A nanobody against a Streptomyces DUF6233 protein

The starting design was a nanobody modelled with all three CDRs and part of its framework against a DUF6233 domain-containing protein from Streptomyces.

Target sequence, possibly a single domain: MTPARAASRPRGRRCWRRTGRWRWLRWQLGQVQKRIRDLEEQERAALRWKIQPKTPTSAALLHRGDCGLYQAQIGFIDQDYALVAVTMPDIELCEACRPDIGLGQE

Starting nanobody: EVQLVESGGGLVQPGGSLRLSCAASGGTSGDSLDGWFRQAPGKEREFVAAIWRPIGSIAYADSVKGRFTISADNSKNTAYLQMNSLKPEDTAVYYCAKQNIDEPADWGQGTLVTVSS

Here is the predicted structure of the unmutated complex.
């Protein structure tokens, strides 16, 4: 009955076979949980660009999230939004961090 | 969590018009980008049009300038895409997207637009 070799090493006692099935299921649960965590982290990482707001004396500026000249930790946007911002005439690009290059290089 | 509901897609002949709507629910006030993207079968998703609310700055992809018009009704939290002079190459699934600043973007499920005689 047992596919001969999926369980070859863990086959000592009867409790091994029952615990082997539960260990496999727990392993599968762990893989799903890891995938969920990875997807959540990927979603947060998509906020790697930021918009410095317009002021009466300056246009809005697009920056990389790690820009050294604009260090505020607000205004984050994801890559799809950043790509749109590059096309908007009312949004300028930071010359120091060059977000246009980062968006083209992925 | 913003939920986006697209409507207005369908089959139309070349030269025809369609108006897409994207109603957002659960959204908040504040600056956001509301946009339209499209994906033809076997192609990468491409930008179509976007409007930055409440400022009203607008951008279009070169391929749709002069034919498509984006607008928004802030009181209804709804964005619109008026598509005129449609061509077969406009055939795609159209997605609306909305990103509030400091939040991940939210996407609609897509509405199919087919331009064919």
């Amino acid at each position: 009955m047992t596919p001969a070799r999926a369980a070859s090493r863990p086959r000592g006692r009867r409790c091994w076979r029952r615990t082997g099935r539960w260990r496999w299921l727990r392993w599968q649960l762990g893989q799903v949980q890891k995938r969920i965590r990875d997807l959540e982290e990927q979603e947060r990482a998509a906020l790697r660009w930021k918009i410095q707001p317009k002021t009466p004396t300056s246009a809005a500026l697009l920056h990389r999230g790690d820009c050294g000249l604009y260090q505020a930790q607000i205004g984050f946007i994801d890559q799809d939004y950043a790509l749109v911002a590059v096309t908007m005439p009312d949004i300028e690009l930071c010359e120091a961090c060059r977000p246009d290059i980062g968006l083209g290089q992925e | 969590e913003v939920q986006l509901v697209e409507s207005g897609g369908g089959l139309v002949q070349p030269g025809g018009s369609l108006r897409l709507s994207c109603a957002a629910s659960g959204g908040t006030s504040g600056d956001s980008l509301d946009g339209w993207f499209r994906q033809a079968p076997g192609k990468e998703r491409e930008f179509v049009a976007a409007i930055w609310r409440p400022i009203g700055s607008i951008a279009y992809a070169d391929s749709v300038k002069g034919r498509f018009t984006i607008s928004a009704d802030n009181s209804k939290n709804t964005a619109y895409l008026q598509m005129n002079s449609l061509k077969p190459e406009d055939t795609a699934v159209y997605y609306c997207a909305k990103q509030n600043i400091d939040e991940p973007a939210d996407w609609g499920q897509g509405t199919l637009v087919t331009v064919s005689s």

Numbering runs sequentially along each chain, without an antibody scheme. The binder's CDR1 and CDR2 covered a hydrophobic patch formed by target I51, Y81, V84, M88 and I91. CDR3 followed the target loop from I74 to D78, while the framework met the target helix at D80 and V84. All structures and effects described here came from computation, with no experimental measurement.

The first variant was L33R/S57T. Binder L33 in CDR1 lay against target Y81 and M88, and S57 in CDR2 touched target D90. The pair was predicted to impair binding. It could not be placed reliably; a charge in the hydrophobic patch may explain this, but the replacements were not separated.

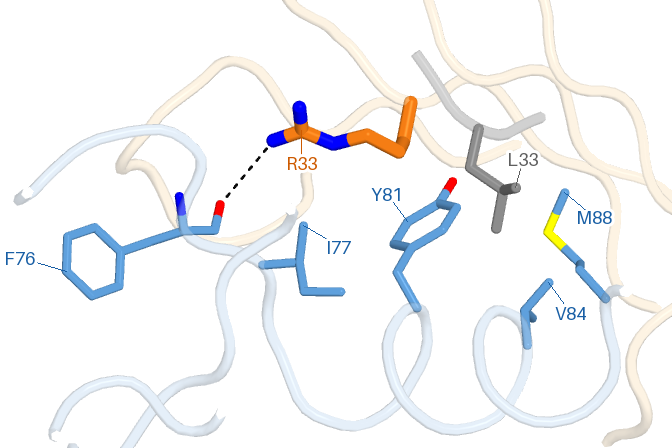
L33R near target Y81, V84 and M88, with the old side chain gray, the new one orange and target residues blue. Dashes in these pictures mark polar contacts in a single prediction; some don't hold up in repeat predictions, and the text doesn't count them.

S32N changed a CDR1 serine that had no steady contact with the target. The variant was predicted to bind more weakly. Its position on the target was uncertain, and the contacts do not explain the loss.

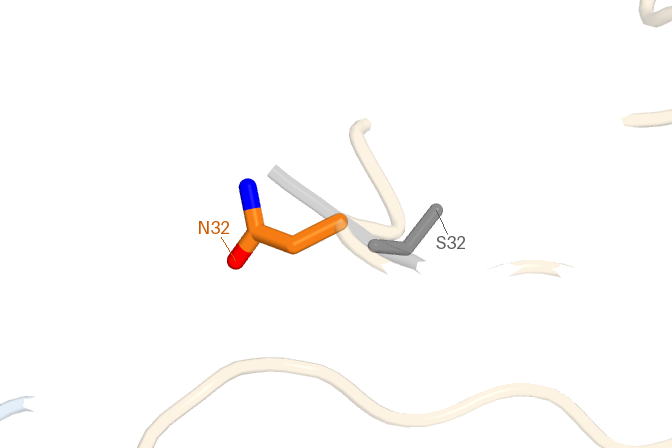
S32N, with no target residue close enough to be drawn.

In A50K/E103L, the CDR2 alanine had rested on target V84, and the CDR3 glutamate had grazed target F76. These replacements were predicted to destabilize the complex. No dependable arrangement emerged, perhaps because a long, charged lysine fitted poorly beside valine, although E103L may have contributed.

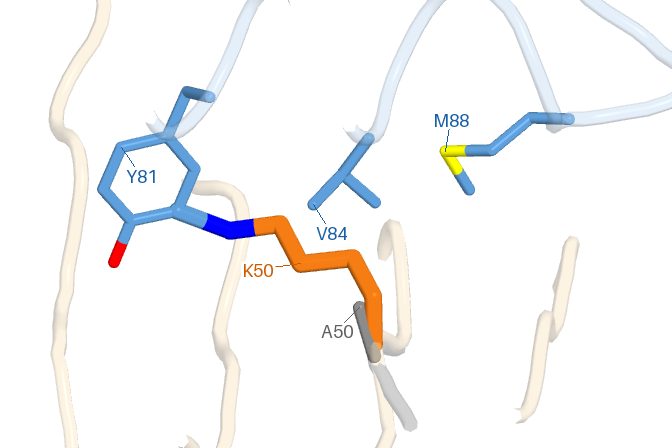
A50K with target Y81, V84 and M88.

S57M replaced the serine beside target D90 and was predicted to impair binding. The new contacts could not be established. Methionine may have been too bulky and nonpolar for a site next to a carboxylate.

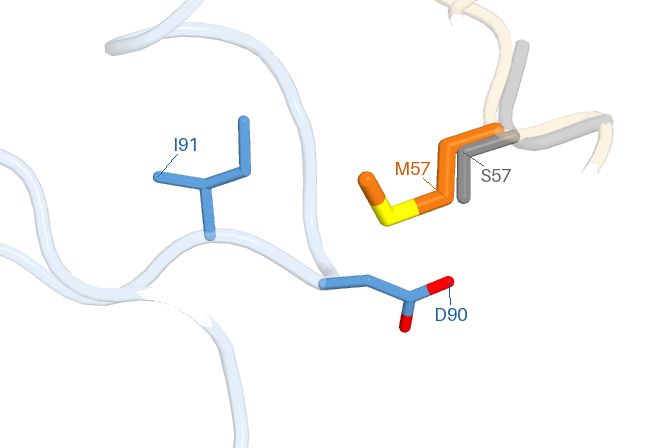
S57M beside target D90 and I91.

D102N altered a CDR3 aspartate that touched target I74 and G75 and hydrogen-bonded to the backbone of target G75 and F76. Weaker binding was predicted, with no well-defined complex. A neutral amide may accept backbone hydrogen bonds less strongly than a carboxylate, at least in this setting.

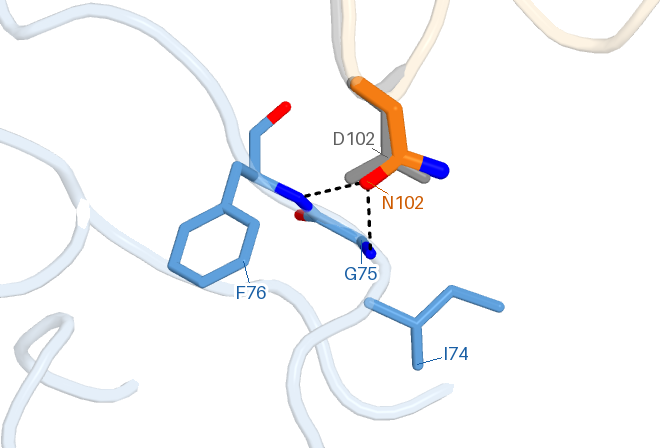
D102N with target I74, G75 and F76.

L33F exchanged the leucine on target Y81 and M88 for phenylalanine. This variant was predicted to bind more tightly and replaced the starting design as the baseline, the best design so far. The ring kept both contacts and added target I51, I77 and A85, probably filling the hydrophobic patch more completely.

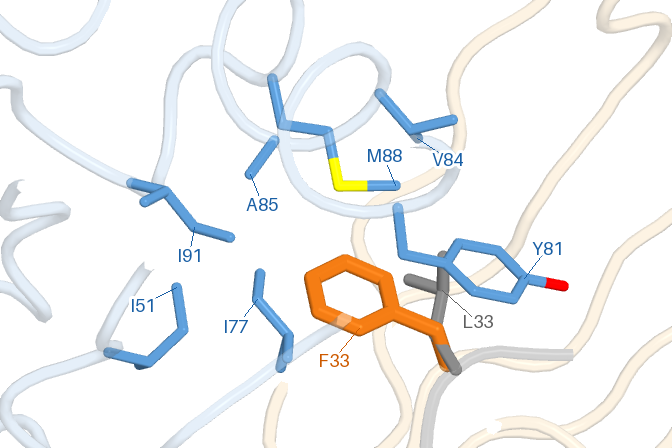
L33F among target I51, I77, Y81, A85 and M88.

F33L/P104R took that ring out of the patch and replaced a CDR3 proline that brushed target D78. The combination was predicted to destabilize the complex. Its geometry was unresolved. Lost aromatic packing was a plausible cause, but removing proline could also have loosened the loop.

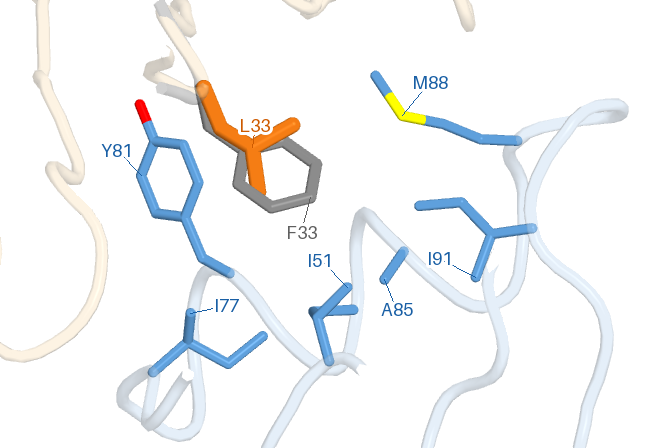
F33L with target I51, I77, Y81 and M88.

W52F changed the CDR2 tryptophan lying against target I51, M88 and I91. It was predicted to improve binding and joined L33F in the baseline. Phenylalanine retained the same partners, and binder S57 now reached target M88. The smaller ring may have let CDR2 settle closer.

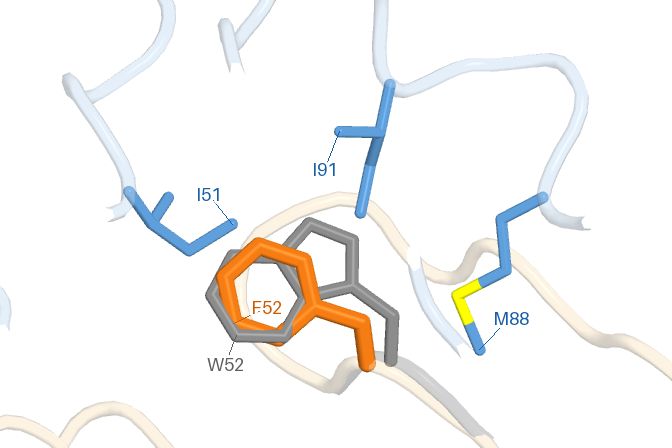
W52F against target I51, M88 and I91.

A105Y replaced a CDR3 alanine whose backbone hydrogen-bonded to target D78. The variant was predicted to bind far more weakly. Tyrosine touched target D78 and D80 and hydrogen-bonded to D80, but the backbone bond disappeared. The rigid ring may have displaced the loop at a cost that its new contacts could not repay.

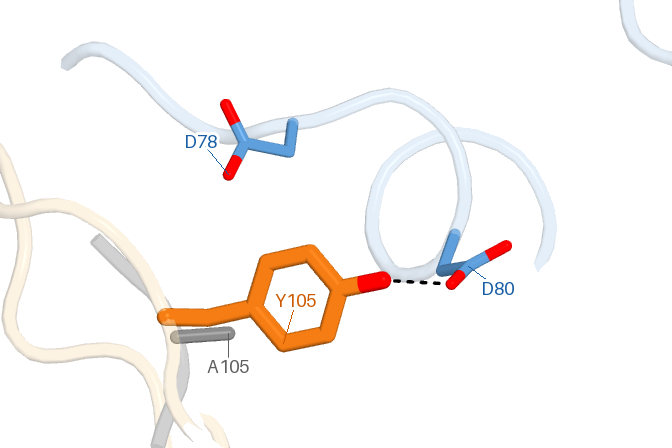
A105Y beside target D78 and D80.

F33V/D102V changed both the ring spanning the hydrophobic patch and the aspartate bonded to target G75 and F76. It was predicted to impair binding. V33 touched only target Y81, and V102 made no lasting contact. The nanobody shifted, with binder I55 leaving target K54 and D90 for A60 and I91. Valine was probably too short at one site, and its side chain could not hydrogen-bond at the other.

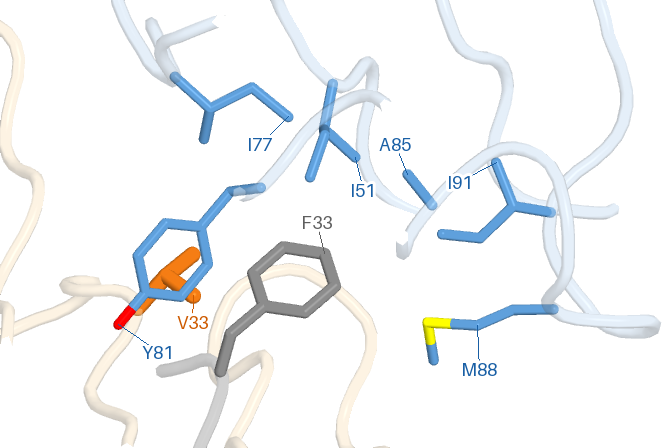
F33V with target I51, I77, Y81 and M88.

F33I/D102N altered the same residues on the patch and the target loop. Predicted binding was essentially unchanged, and the baseline was kept. I33 touched only target Y81, but N102 preserved the backbone hydrogen bonds. Binder F52 gained target Y81 and V84, which may have offset the lost packing. Since D102N alone had fared worse in the starting design, its effect seemed to depend on context.

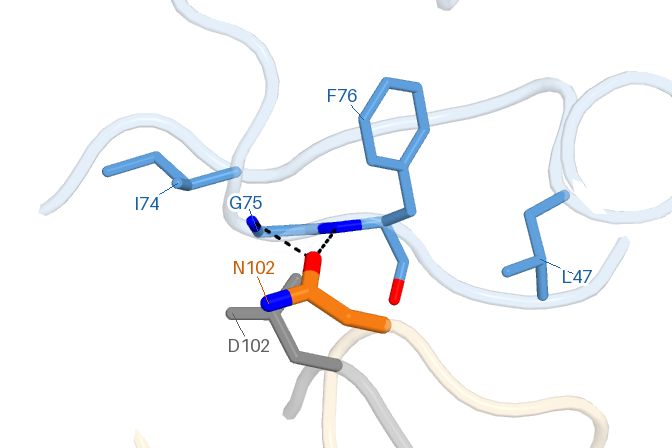
D102N near target L47, I74, G75 and F76.

I101F/A105M changed two CDR3 residues: the isoleucine touching target G75 and the alanine bonded through its backbone to target D78. The pair was predicted to stabilize the complex, and both entered the baseline. F101 reached target I51 and I77 as well as G75, while M105 traded the backbone bond for packing against target D78 and Y81. Binder F33 lost target A85. Broader nonpolar contact probably helped, with flexible methionine fitting where tyrosine had not, but neither replacement could be credited alone.

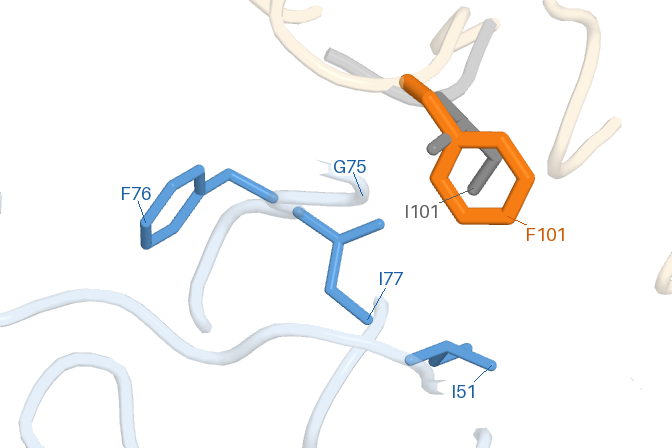
I101F with target I51, G75, F76 and I77.

F33L, now on its own, replaced the ring contacting target I51, I77, Y81 and M88. Much weaker binding was predicted. Leucine lost only target I51, suggesting that snugness of fit mattered beyond which residues were touched.

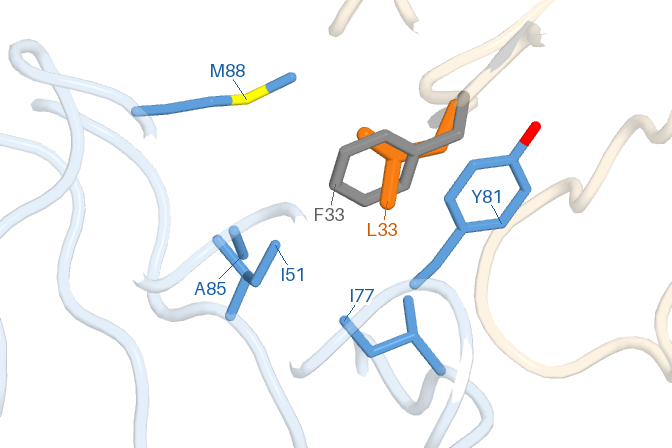
F33L among target I51, I77, Y81, A85 and M88.

F101L replaced the CDR3 ring lying on target I51, G75 and I77. The variant was predicted to bind about as tightly as the baseline, which retained F101. Leucine still reached target I51 and G75, and binder F33 regained target A85. An aromatic ring therefore seemed dispensable at position 101.

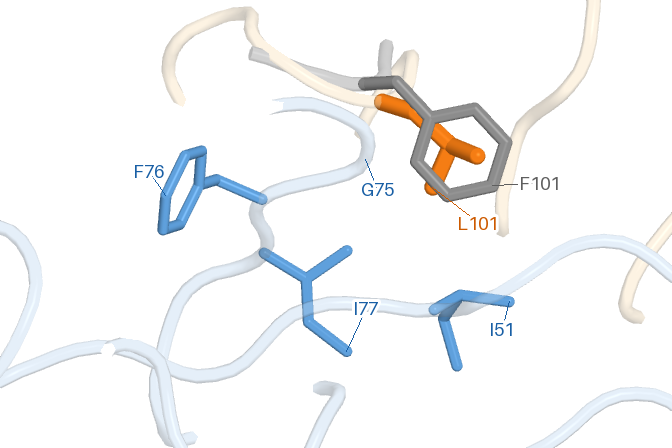
F101L with target I51, G75, F76 and I77.

A97L changed an alanine at the base of CDR3 that touched target Y81 and hydrogen-bonded to it through the backbone. It was predicted to destabilize the complex. Both interactions survived, so the contacts give no explanation, though crowding of the tyrosine was possible.

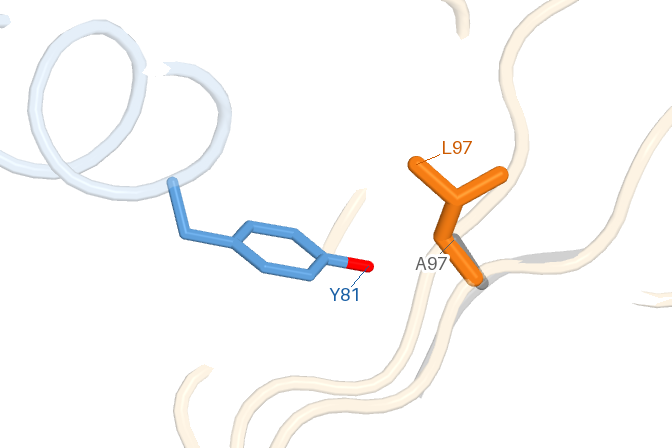
A97L beside target Y81.

In G35E/A59K, the CDR1 glycine had made a backbone hydrogen bond to target Y81, and the CDR2 alanine had touched target M88. The pair was predicted to impair binding severely. No reliable placement was found. Either long, charged side chain could have been hard to bury against the largely nonpolar helix face.

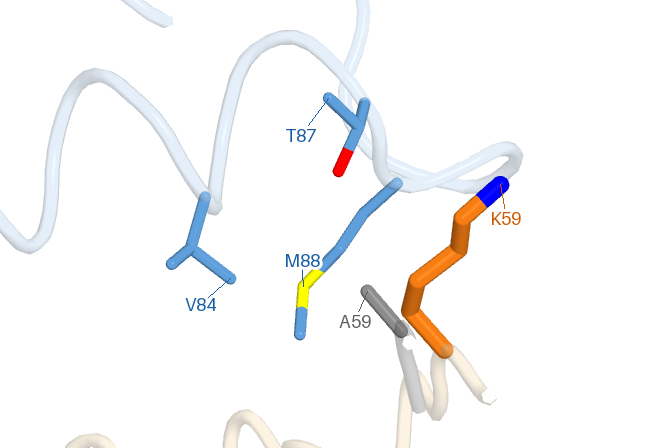
A59K with target V84, T87 and M88.

F33Y added a hydroxyl to the ring packed against target I51, I77, Y81 and M88. This variant was predicted to bind far more weakly. Tyrosine kept only target I77 and Y81, and binder F101 lost target I51 and I77, although binder F52 gained helix contacts. The polar hydroxyl probably suited the hydrophobic patch poorly and disturbed the neighbouring packing.

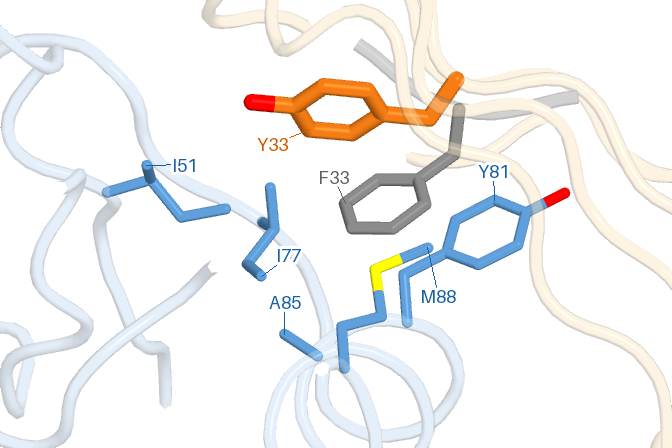
F33Y among target I51, I77, Y81, A85 and M88.

The best design carried L33F/W52F/I101F/A105M and was predicted to bind far more tightly than the start, with moderate confidence in its modelled interface.

Final nanobody: EVQLVESGGGLVQPGGSLRLSCAASGGTSGDSFDGWFRQAPGKEREFVAAIFRPIGSIAYADSVKGRFTISADNSKNTAYLQMNSLKPEDTAVYYCAKQNFDEPMDWGQGTLVTVSS

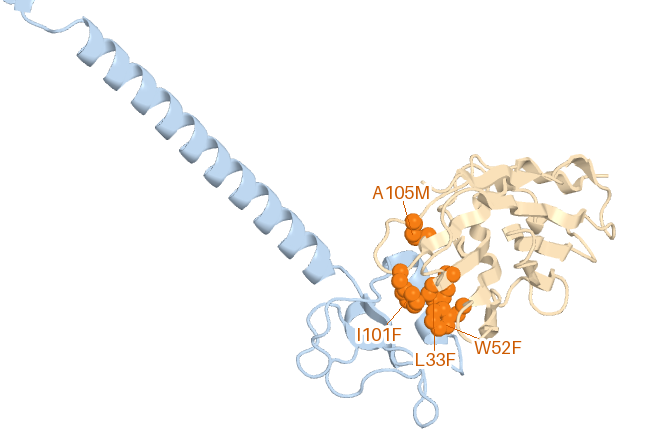
The final complex, with the target pale blue, the binder pale orange and the side chains of L33F/W52F/I101F/A105M as orange spheres.

The predictions favor a binder that covers target I51, I77, Y81, M88 and I91 with closely fitting nonpolar side chains. Binder position 33 did best with phenylalanine, matched only by isoleucine paired with D102N. Position 52 preferred phenylalanine to tryptophan, and 101 accepted phenylalanine or leucine alongside methionine at 105. Along the target loop, the models favor polar partners for the exposed backbone: binder Q99, never varied, bonded to target D78, and binder D102 to target G75 and F76.

The predictions also favor keeping binder positions 35, 50, 57, 59 and 97 small, and retaining serine at 32. They argue against tyrosine at 33 or 105 and leucine at 33. On the evidence of paired replacements only, they also disfavor valine at 33 and 102, and long, charged side chains facing target Y81, V84 and M88.